Researcher: The surface this nanobody covers is mostly β-strand, with a little loop at its edges, on a SnoaL-like domain-containing protein from Methanofollis.

Target sequence: MFLSDKTREAVVRTMYAYAAAYNRKDADGVMELMAPEIIAIGCGQDEWAEGPEQVRAGMERDFAQCDTVSVEYGDLRIAADGIIAWVAAPFEITAIAGGKMQALRGRMTAVLMNTWDGWRFVQMHFSLPAAGQEEGQSFPAQG

Starting nanobody sequence: DVQLVESGGGLVQPGGSLRLSCAASESISNVLSLAWYRQGPGEQRELVAVIARSGKQMYADSVKGRFTISRDNAKNMVYLLMSNLRPEDTAVYYCNRIGAVPWGQGTQVTVSS

The predicted pose of the binder on its target:
């Protein structure tokens, strides 16, 4: 597998464009980066979205439930082959709702496809480490 | 694991200022976000300020405009400048990474006349 500087830079721009649009609560800006076959999986119990309509609905719910939101990525691990790229990164999300601040640290993966109009997300997955599972444990501790 | 040690707390009058410090045992340059939390008497620990590696800062409404978080990656330090302190700011203050489990001992801030 080979990753050119040009491809890397374009994928990085797409990743940050998503975060910037999300952080502005710009639903249209986010949706411009989604492929029609997008599957997006979030951290919440009901966050499995298939297709642009479900992605938009989930995102608008997020925006309605906070005053301010900020997504930050850690170091992006990027690879590509042909028109497909895949990314893994730590992420953090901080939100203010009702004057209270909450922050979560997790990890994400994304698959992108290079289309005529640029790179688009075909899959995104955000997850948190399992509750009750410490560093070094493959499985949660038994109570 | 990065160990974080808080200092700089004390007794201060309402309207006063304090600067809290947080010394890290290892480099914080690659730590995505660092945060200050506080826990008042009988209360749950709450997040009050976050500073990202990018330099972006976010604050809980209860402290916004009065507290300033900063990080100095070269010195492995995180700071919380608190001004216009109020009795409700009385708490043990903790510094940590988002989602990290081991907590330091914290530093006590007491605001009273």
């Amino acid at each position: 597998m080979f990753l050119s500087d040009k491809t890397r830079e374009a994928v990085v721009r797409t990743m940050y464009a998503y975060a910037a649009a999300y952080n502005r609560k710009d639903a249209d800006g986010v949706m411009e980066l989604m492929a029609p076959e997008i599957i997006a999986i979030g951290c919440g119990q009901d966050e499995w979205a298939e297709g642009p309509e479900q992605v938009r609905a989930g995102m608008e719910r997020d925006f309605a439930q906070c005053d301010t939101v900020s997504v930050e990525y850690g170091d992006l691990r990027i690879a590509a082959d042909g028109i497909i790229a895949w990314v893994a990164a730590p992420f953090e999300i901080t939100a203010i709702a009702g004057g209270k601040m909450q922050a979560l640290r997790g990890r994400m993966t994304a698959v992108l496809m290079n289309t005529w109009d640029g790179w688009r997300f075909v899959q995104m997955h955000f997850s948190l480490p399992a509750a009750g599972q410490e560093e070094g444990q493959s499985f949660p501790a038994q109570g | 694991d990065v160990q974080l040690v808080e200092s700089g707390g004390g007794l201060v009058q309402p309207g006063g200022s304090l600067r809290l410090s947080c010394a890290a045992s290892e480099s914080i340059s690659n730590v995505l976000s660092l945060a200050w939390y506080r826990q008042g008497p009988g209360e749950q620990r709450e997040l009050v300020a976050v500073i990202a590696r990018s330099g972006k800062q976010m604050y809980a409404d209860s402290v916004k405009g009065r507290f300033t978080i900063s990080r100095d990656n070269a010195k492995n330090m995180v700071y919380l400048l608190m001004s216009n302190l109020r009795p409700e700011d009385t708490a043990v203050y903790y510094c940590n990474r988002i989602g990290a489990v081991p907590w330091g001992q914290g530093t006590q801030v007491t605001v009273s006349s």

Numbering runs sequentially along each chain, without an antibody scheme. How does the nanobody sit?

Modeller: Every structure and outcome here is computed, and none is measured. The binder's CDR1 lies over target Glu72, Tyr73, Gly74 and Glu92. CDR2 reaches from target Asp75 past Ser70 to Ile96 and Met101, while CDR3 rests on the strand carrying target Arg105. Framework residues meet the target from Gly99 to Ala103.

Researcher: Take that design as the reference. Is Ala52Tyr with Tyr59Phe, both in CDR2, deleterious to binding?

Modeller: No, the pair is predicted to be about neutral. Ala52 rests against target Glu72, and tyrosine extends to Glu92 and hydrogen-bonds to Thr94. However, binder Ser33 loses its backbone hydrogen bond to target Glu92, Ser54 its bond to Glu72, and Leu47 its contact with Gln102, so gains and losses may cancel. Either ring at 59 only grazes the target. The reference stays.

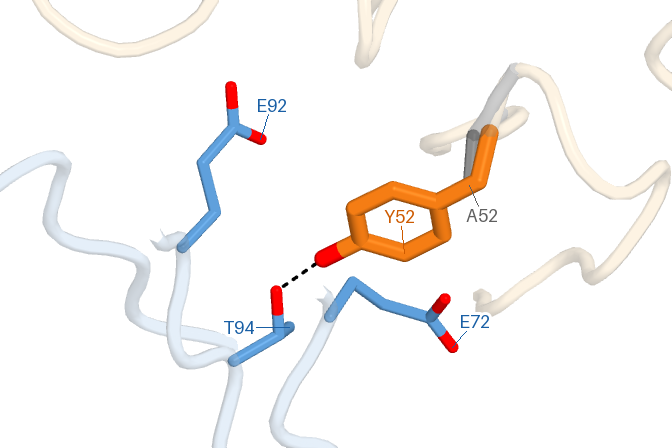
Ala52Tyr beside target Glu72, Glu92 and Thr94, with the old side chain in gray, the new one in orange and target residues in blue. Throughout, dashed lines are the polar contacts of just the one model drawn; the description keeps to bonds found in a majority of the models.

Researcher: Does Ile98Gly, in CDR3, compromise binding relative to the reference?

Modeller: Yes, severely, according to the prediction. Ile98 lies against target Glu92, Ala103, Leu104 and Arg105. Glycine removes that side chain and loosens the backbone, and the variant has no reliable placement. The likely reason is that nothing else in this version of the loop takes over the grip. We keep the reference.

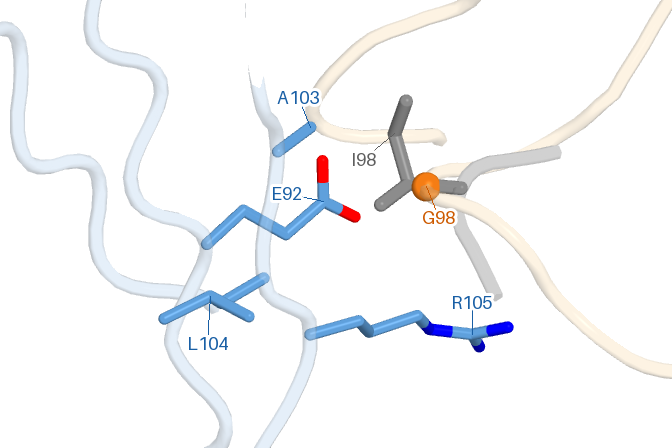
Ile98Gly with target Glu92, Ala103, Leu104 and Arg105.

Researcher: Are Leu32Trp in CDR1 and Lys56Ser in CDR2 tolerated without loss of affinity?

Modeller: No, predicted affinity falls. Tryptophan gives up leucine's contact with target Glu72 but spreads onto Pro90, Phe91 and Arg105. Serine is much shorter than lysine and drops the hydrogen bond to target Ser70, merely brushing Glu72. Binder Ser33 also loses its backbone bond to target Glu92, and Ala52 its contact with Glu72. Either substitution could be responsible, and neither is kept.

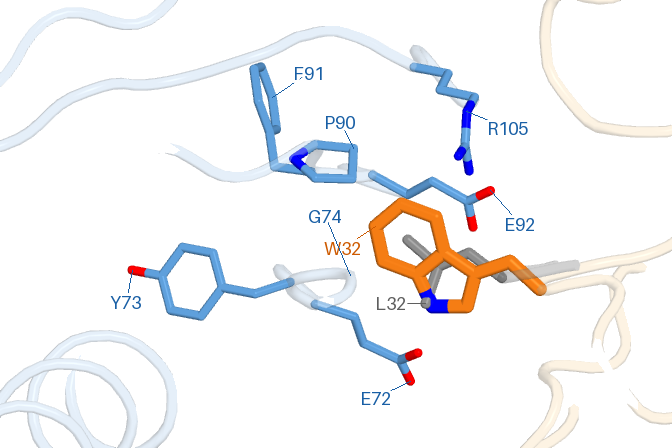
Leu32Trp with target Glu72, Tyr73, Gly74, Pro90, Phe91, Glu92 and Arg105.

Researcher: How do Leu32Lys, Ser54Asn and Lys56Leu together change binding?

Modeller: They erode predicted binding sharply, leaving no dependable pose. In the reference, Leu32 gives nonpolar contact around target Tyr73 and Gly74, while Ser54 hydrogen-bonds to target Glu72 and Lys56 to Ser70. The variant puts charge into the nonpolar contact, lengthens the donor at 54 and removes the one at 56. Any of these might hurt, and the reference stands.

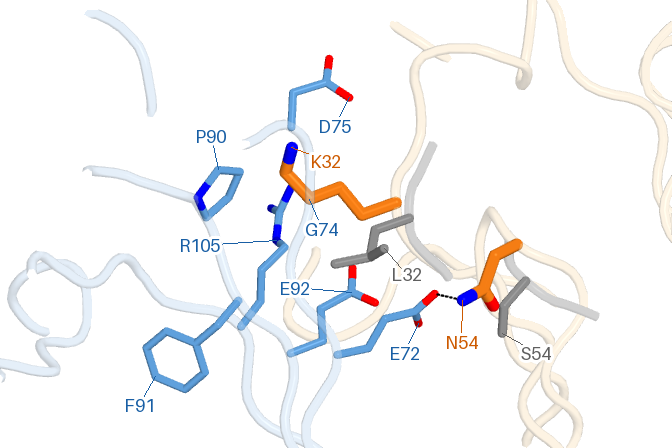
Leu32Lys and Ser54Asn near target Glu72, Asp75, Glu92 and neighbouring residues.

Researcher: Does the variant with Ala52Phe, Arg53Leu and Ile98Gly represent an improvement?

Modeller: No, it is a large predicted regression, with no settled pose. Leucine cannot make the salt bridge from Arg53, in CDR2, to target Asp75, and phenylalanine brings a nonpolar ring to where Ala52 meets target Glu72. Since Ile98Gly alone is very costly in this background, their own effects are hidden. All are dropped.

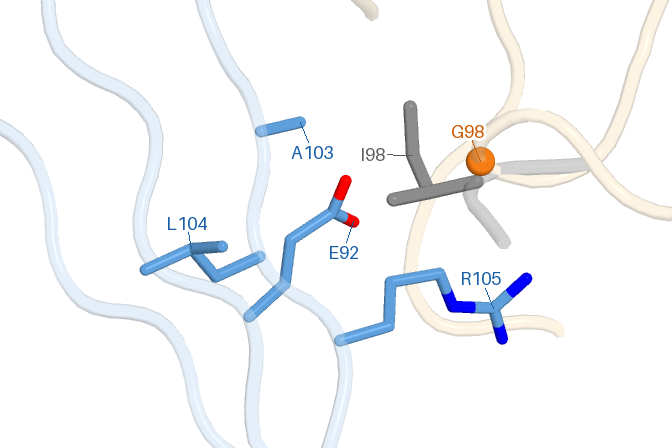
Ile98Gly in this variant, beside target Glu92, Ala103, Leu104 and Arg105.

Researcher: Is the combination of Leu32Phe, Arg53Lys and Ile98Leu deleterious?

Modeller: Yes, strongly so in the model, which cannot place it with confidence. Each substitution keeps its chemical class but changes shape or reach: Leu32 against target Tyr73 and Gly74, Arg53 towards Asp75, and Ile98 along the Arg105 strand. Exact fit may matter at one or more of these sites, though I cannot say which. The reference is unchanged.

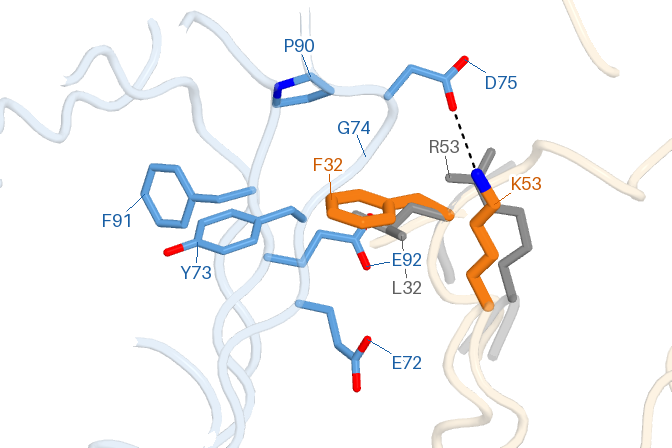
Leu32Phe and Arg53Lys with target Glu72 to Asp75 and Pro90 to Glu92.

Researcher: Does Met58Thr, in CDR2, compromise binding?

Modeller: Yes, predicted binding weakens and the pose becomes uncertain. Methionine's long, flexible side chain lies across target Thr68, Thr94 and Ile96. Threonine is short, branched and more polar, so it probably cannot cover that patch. Met58 stays.

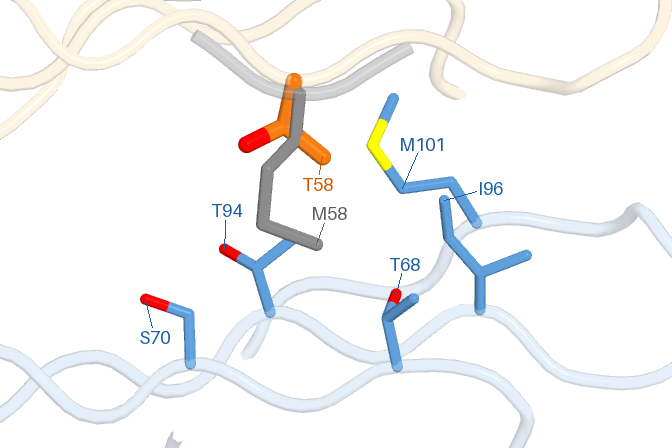
Met58Thr with target Thr68, Ser70, Thr94, Ile96 and Met101.

Researcher: Is Val50Tyr, in CDR2, tolerated alongside Ile98Arg?

Modeller: No, much of the predicted affinity is lost, and no trustworthy pose emerges. Val50 touches target Met101, where tyrosine may be too bulky. Arginine at 98 replaces a nonpolar contact with a positive charge near target Arg105, which could repel it. The effects cannot be separated, and the reference remains.

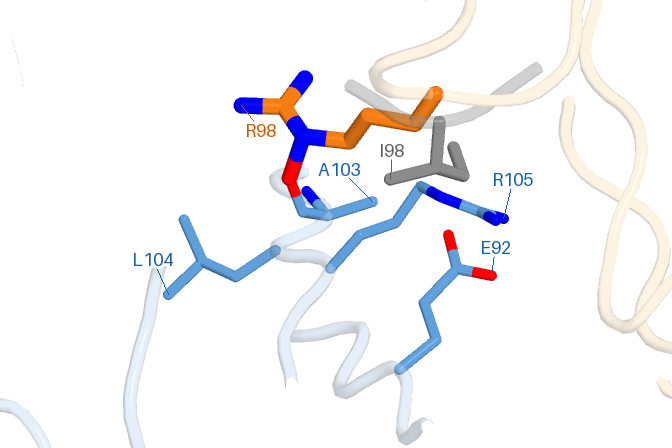
Ile98Arg with target Glu92, Ala103, Leu104 and Arg105.

Researcher: What do Arg53Leu and Ile98Gly do to binding as a pair?

Modeller: They greatly reduce it in the prediction, again without a clear pose. The side chains that bridge to target Asp75 and lie along the Arg105 strand are both gone. The result resembles Ile98Gly alone, so it says little about position 53. Neither carries forward.

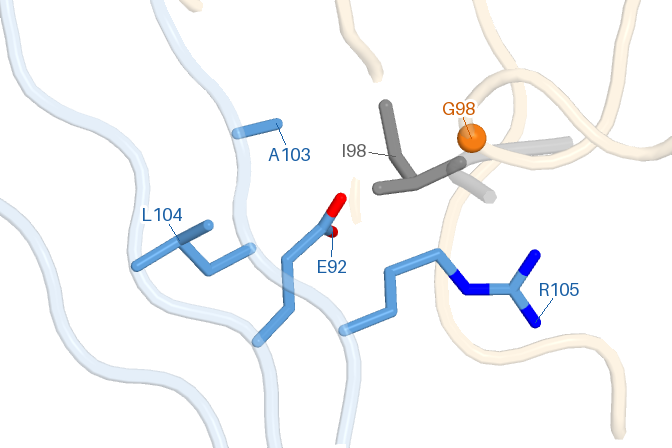
Ile98Gly from this pair, next to target Glu92, Ala103, Leu104 and Arg105.

Researcher: Do Lys56Gln, Tyr59Val and Ile98Gly amount to an improvement?

Modeller: No, the computed result is a steep regression with an unresolved pose. Glutamine could in principle replace lysine's hydrogen bond to target Ser70, and Tyr59 has only a glancing contact with target Ile96 and Met101 to lose. Neither evidently makes up for removing Ile98 here, so we hold the reference.

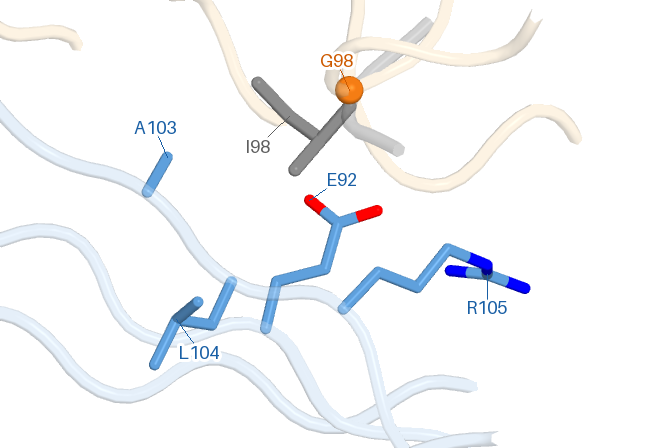
Ile98Gly, with the variant laid onto the reference pose, beside target Glu92, Ala103, Leu104 and Arg105.

Researcher: Are Leu32Val, Ser33Arg and Ala52His deleterious together?

Modeller: Yes, predicted binding drops heavily, and the placement is unreliable. Valine shortens the CDR1 contact at 32. Ser33 hydrogen-bonds to target Glu92 through backbone and side chain, and arginine, despite its suitable charge, may not fit there. Histidine adds further bulk beside target Glu72. Crowding is only a guess, and the reference stays.

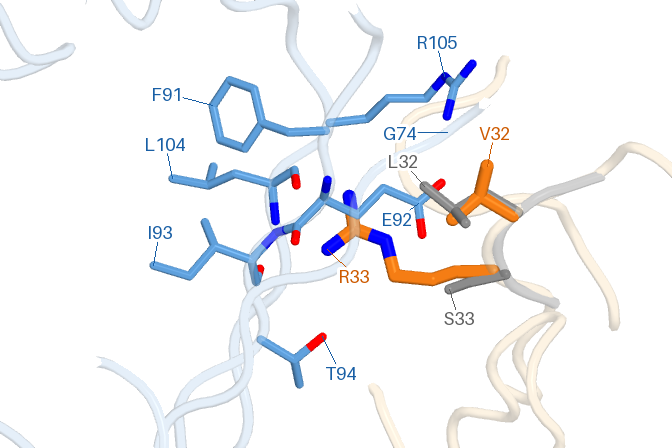
Leu32Val and Ser33Arg, with the variant laid onto the reference pose, near target Gly74, Phe91 to Thr94, Leu104 and Arg105.

Researcher: Does Ala100Asp, in CDR3, compromise binding?

Modeller: No, it is a predicted improvement. Ala100 has no lasting contact with the target, whereas aspartate forms a salt bridge with target Arg105. The gain probably comes from pairing that positive charge at a position with no contact to sacrifice. This variant becomes the reference.

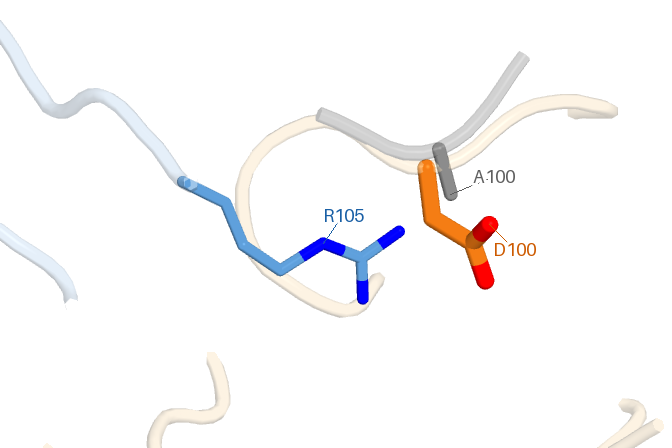
Ala100Asp with target Arg105.

Researcher: On that background, are Val50Leu and Ala52Lys tolerated without loss of affinity?

Modeller: Yes, and predicted affinity even improves. Leucine keeps valine's contact with target Met101. Lysine goes beyond alanine's simple touch, forming a salt bridge with target Glu72 and a hydrogen bond to Ser70. In exchange, binder Ser33 loses its backbone bond to target Glu92, Arg53 its bridge to Asp75, and Ser54 its bond to Glu72. A long, positive side chain plausibly suits this acidic patch, but the gain belongs to the pair. Both enter the reference.

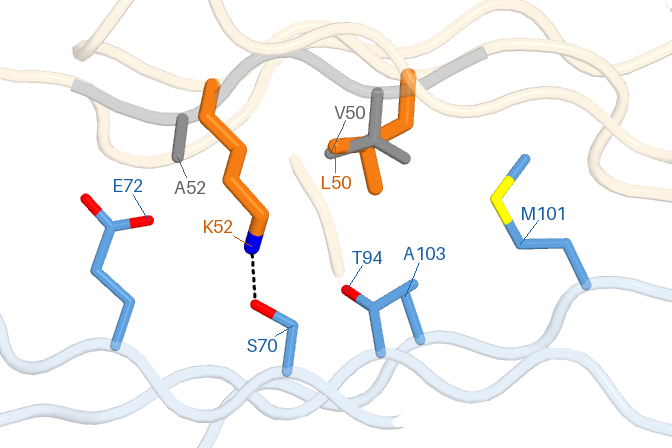
Val50Leu and Ala52Lys with target Ser70, Glu72, Thr94, Met101 and Ala103.

Researcher: How does Arg53Val change binding?

Modeller: It erodes predicted binding. Arg53 now only skims target Tyr73 and Asp75, and valine makes no consistent contact. Binder Lys52 settles against target Glu72 while Leu32 leaves it. Those small shifts do not explain the loss well, but arginine's charge may help near target Asp75 even without a steady bridge. Arg53 is retained.

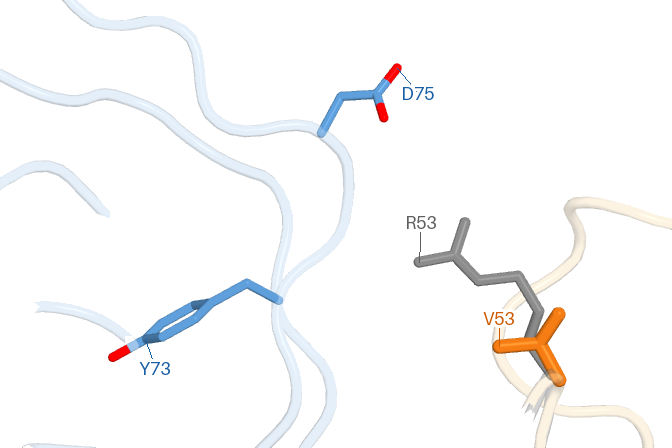
Arg53Val with target Tyr73 and Asp75.

Researcher: Does Val31Ile with Ser33Asn, both in CDR1, represent an improvement?

Modeller: No, it is a predicted regression. Neither residue at 31 engages the target steadily. Asparagine keeps serine's hydrogen bond to target Glu92 and adds one to Glu72. Binder Lys52 gains contact with target Glu72 and a bond to Thr94, while Leu32 slips off Gly74. The contacts do not account for the result, a reminder that added hydrogen bonds need not help. The reference stands.

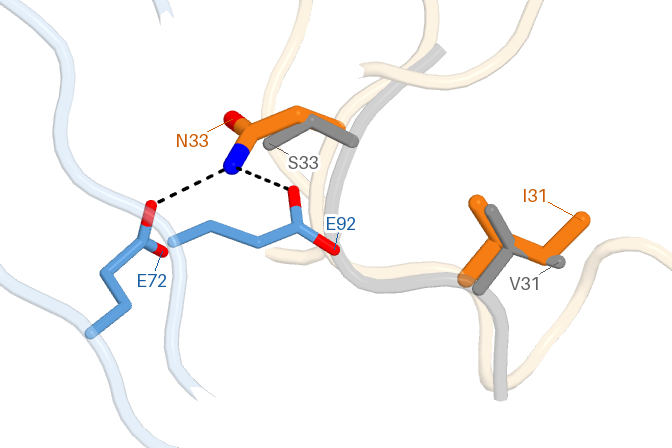
Ser33Asn and Val31Ile with target Glu72 and Glu92.

Researcher: Is changing CDR3 with Arg97His, Ile98Gly and Gly99Asp deleterious?

Modeller: No, it is predicted to be advantageous. Binder Arg97 holds a like charge near target Arg105, whereas the mostly neutral histidine makes a backbone hydrogen bond to it. Binder Gly99 hardly reaches that arginine, but aspartate forms a salt bridge. Gly98 gives up isoleucine's packing and backbone bond along that strand. CDR1 shifts too: Leu32 moves from target Glu72 and Tyr73 to Pro90 and Phe91, and Ser33 trades its hydrogen bond to Glu92 for packing.

Ile98Gly is very costly in the starting loop, so context matters. Charge pairing may now replace the nonpolar grip, perhaps helped by glycine's flexibility, though no substitution can take sole credit. All three are kept.

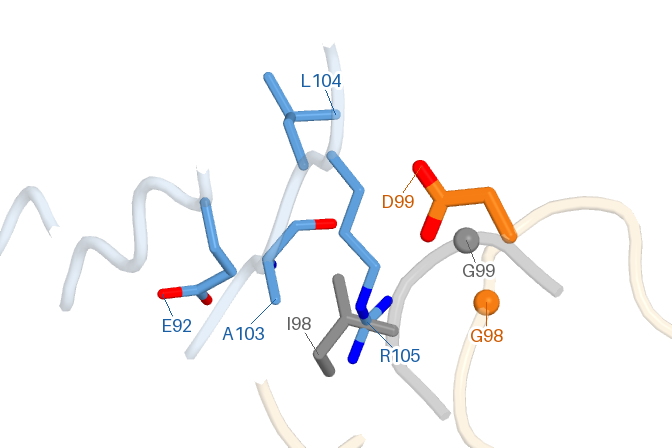
Ile98Gly and Gly99Asp with target Glu92, Ala103, Leu104 and Arg105.

Researcher: Which design comes out best overall?

Modeller: That last variant, carrying Val50Leu, Ala52Lys, Arg97His, Ile98Gly, Gly99Asp and Ala100Asp. It is predicted to bind far better than the start, with a confidently modelled interface.

Final sequence: DVQLVESGGGLVQPGGSLRLSCAASESISNVLSLAWYRQGPGEQRELVALIKRSGKQMYADSVKGRFTISRDNAKNMVYLLMSNLRPEDTAVYYCNHGDDVPWGQGTQVTVSS

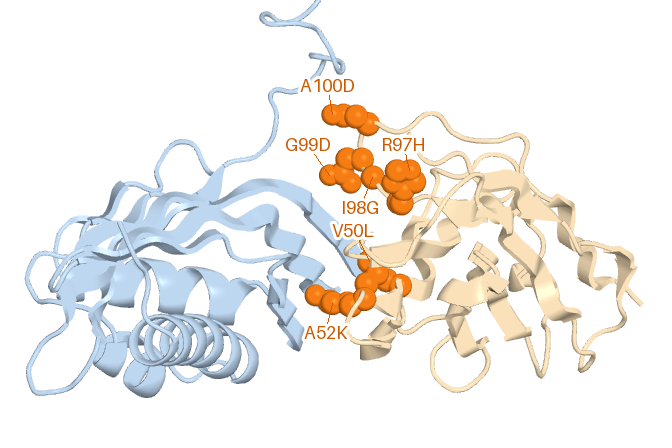
The whole final complex, with the target in pale blue, the binder in pale orange and side chains that differ from the start as orange spheres.

Researcher: So what does this target want from a binder?

Modeller: The predictions favor matching its charged patches. Target Arg105 suits an acidic CDR3: binder Asp99 supplies the final salt bridge and His97 a backbone hydrogen bond, while Asp100, helpful on its own, no longer shows a steady contact. The acidic patch suits a positive CDR2, with binder Lys52 lying against target Glu72 and bridging to Glu92, and Arg53 bridging to Asp75.

Around these, the models favor keeping hydrogen bonds from binder Ser33 to target Arg105, Ser54 to Glu72, and Lys56 to Ser70. Nonpolar cover comes from binder Leu32 on target Pro90 and Phe91, Leu47 and Leu50 on Met101, and Met58 on Thr94 and Ile96. Framework Asp61 pairs backbone to backbone with target Gly99.

They disfavor shortening Met58 to threonine, replacing Arg53 with valine, and removing Ile98 without giving CDR3 another hold on target Arg105. Changes at 32, 33 and 56 also fare poorly, although only in combinations, so that warning is less certain.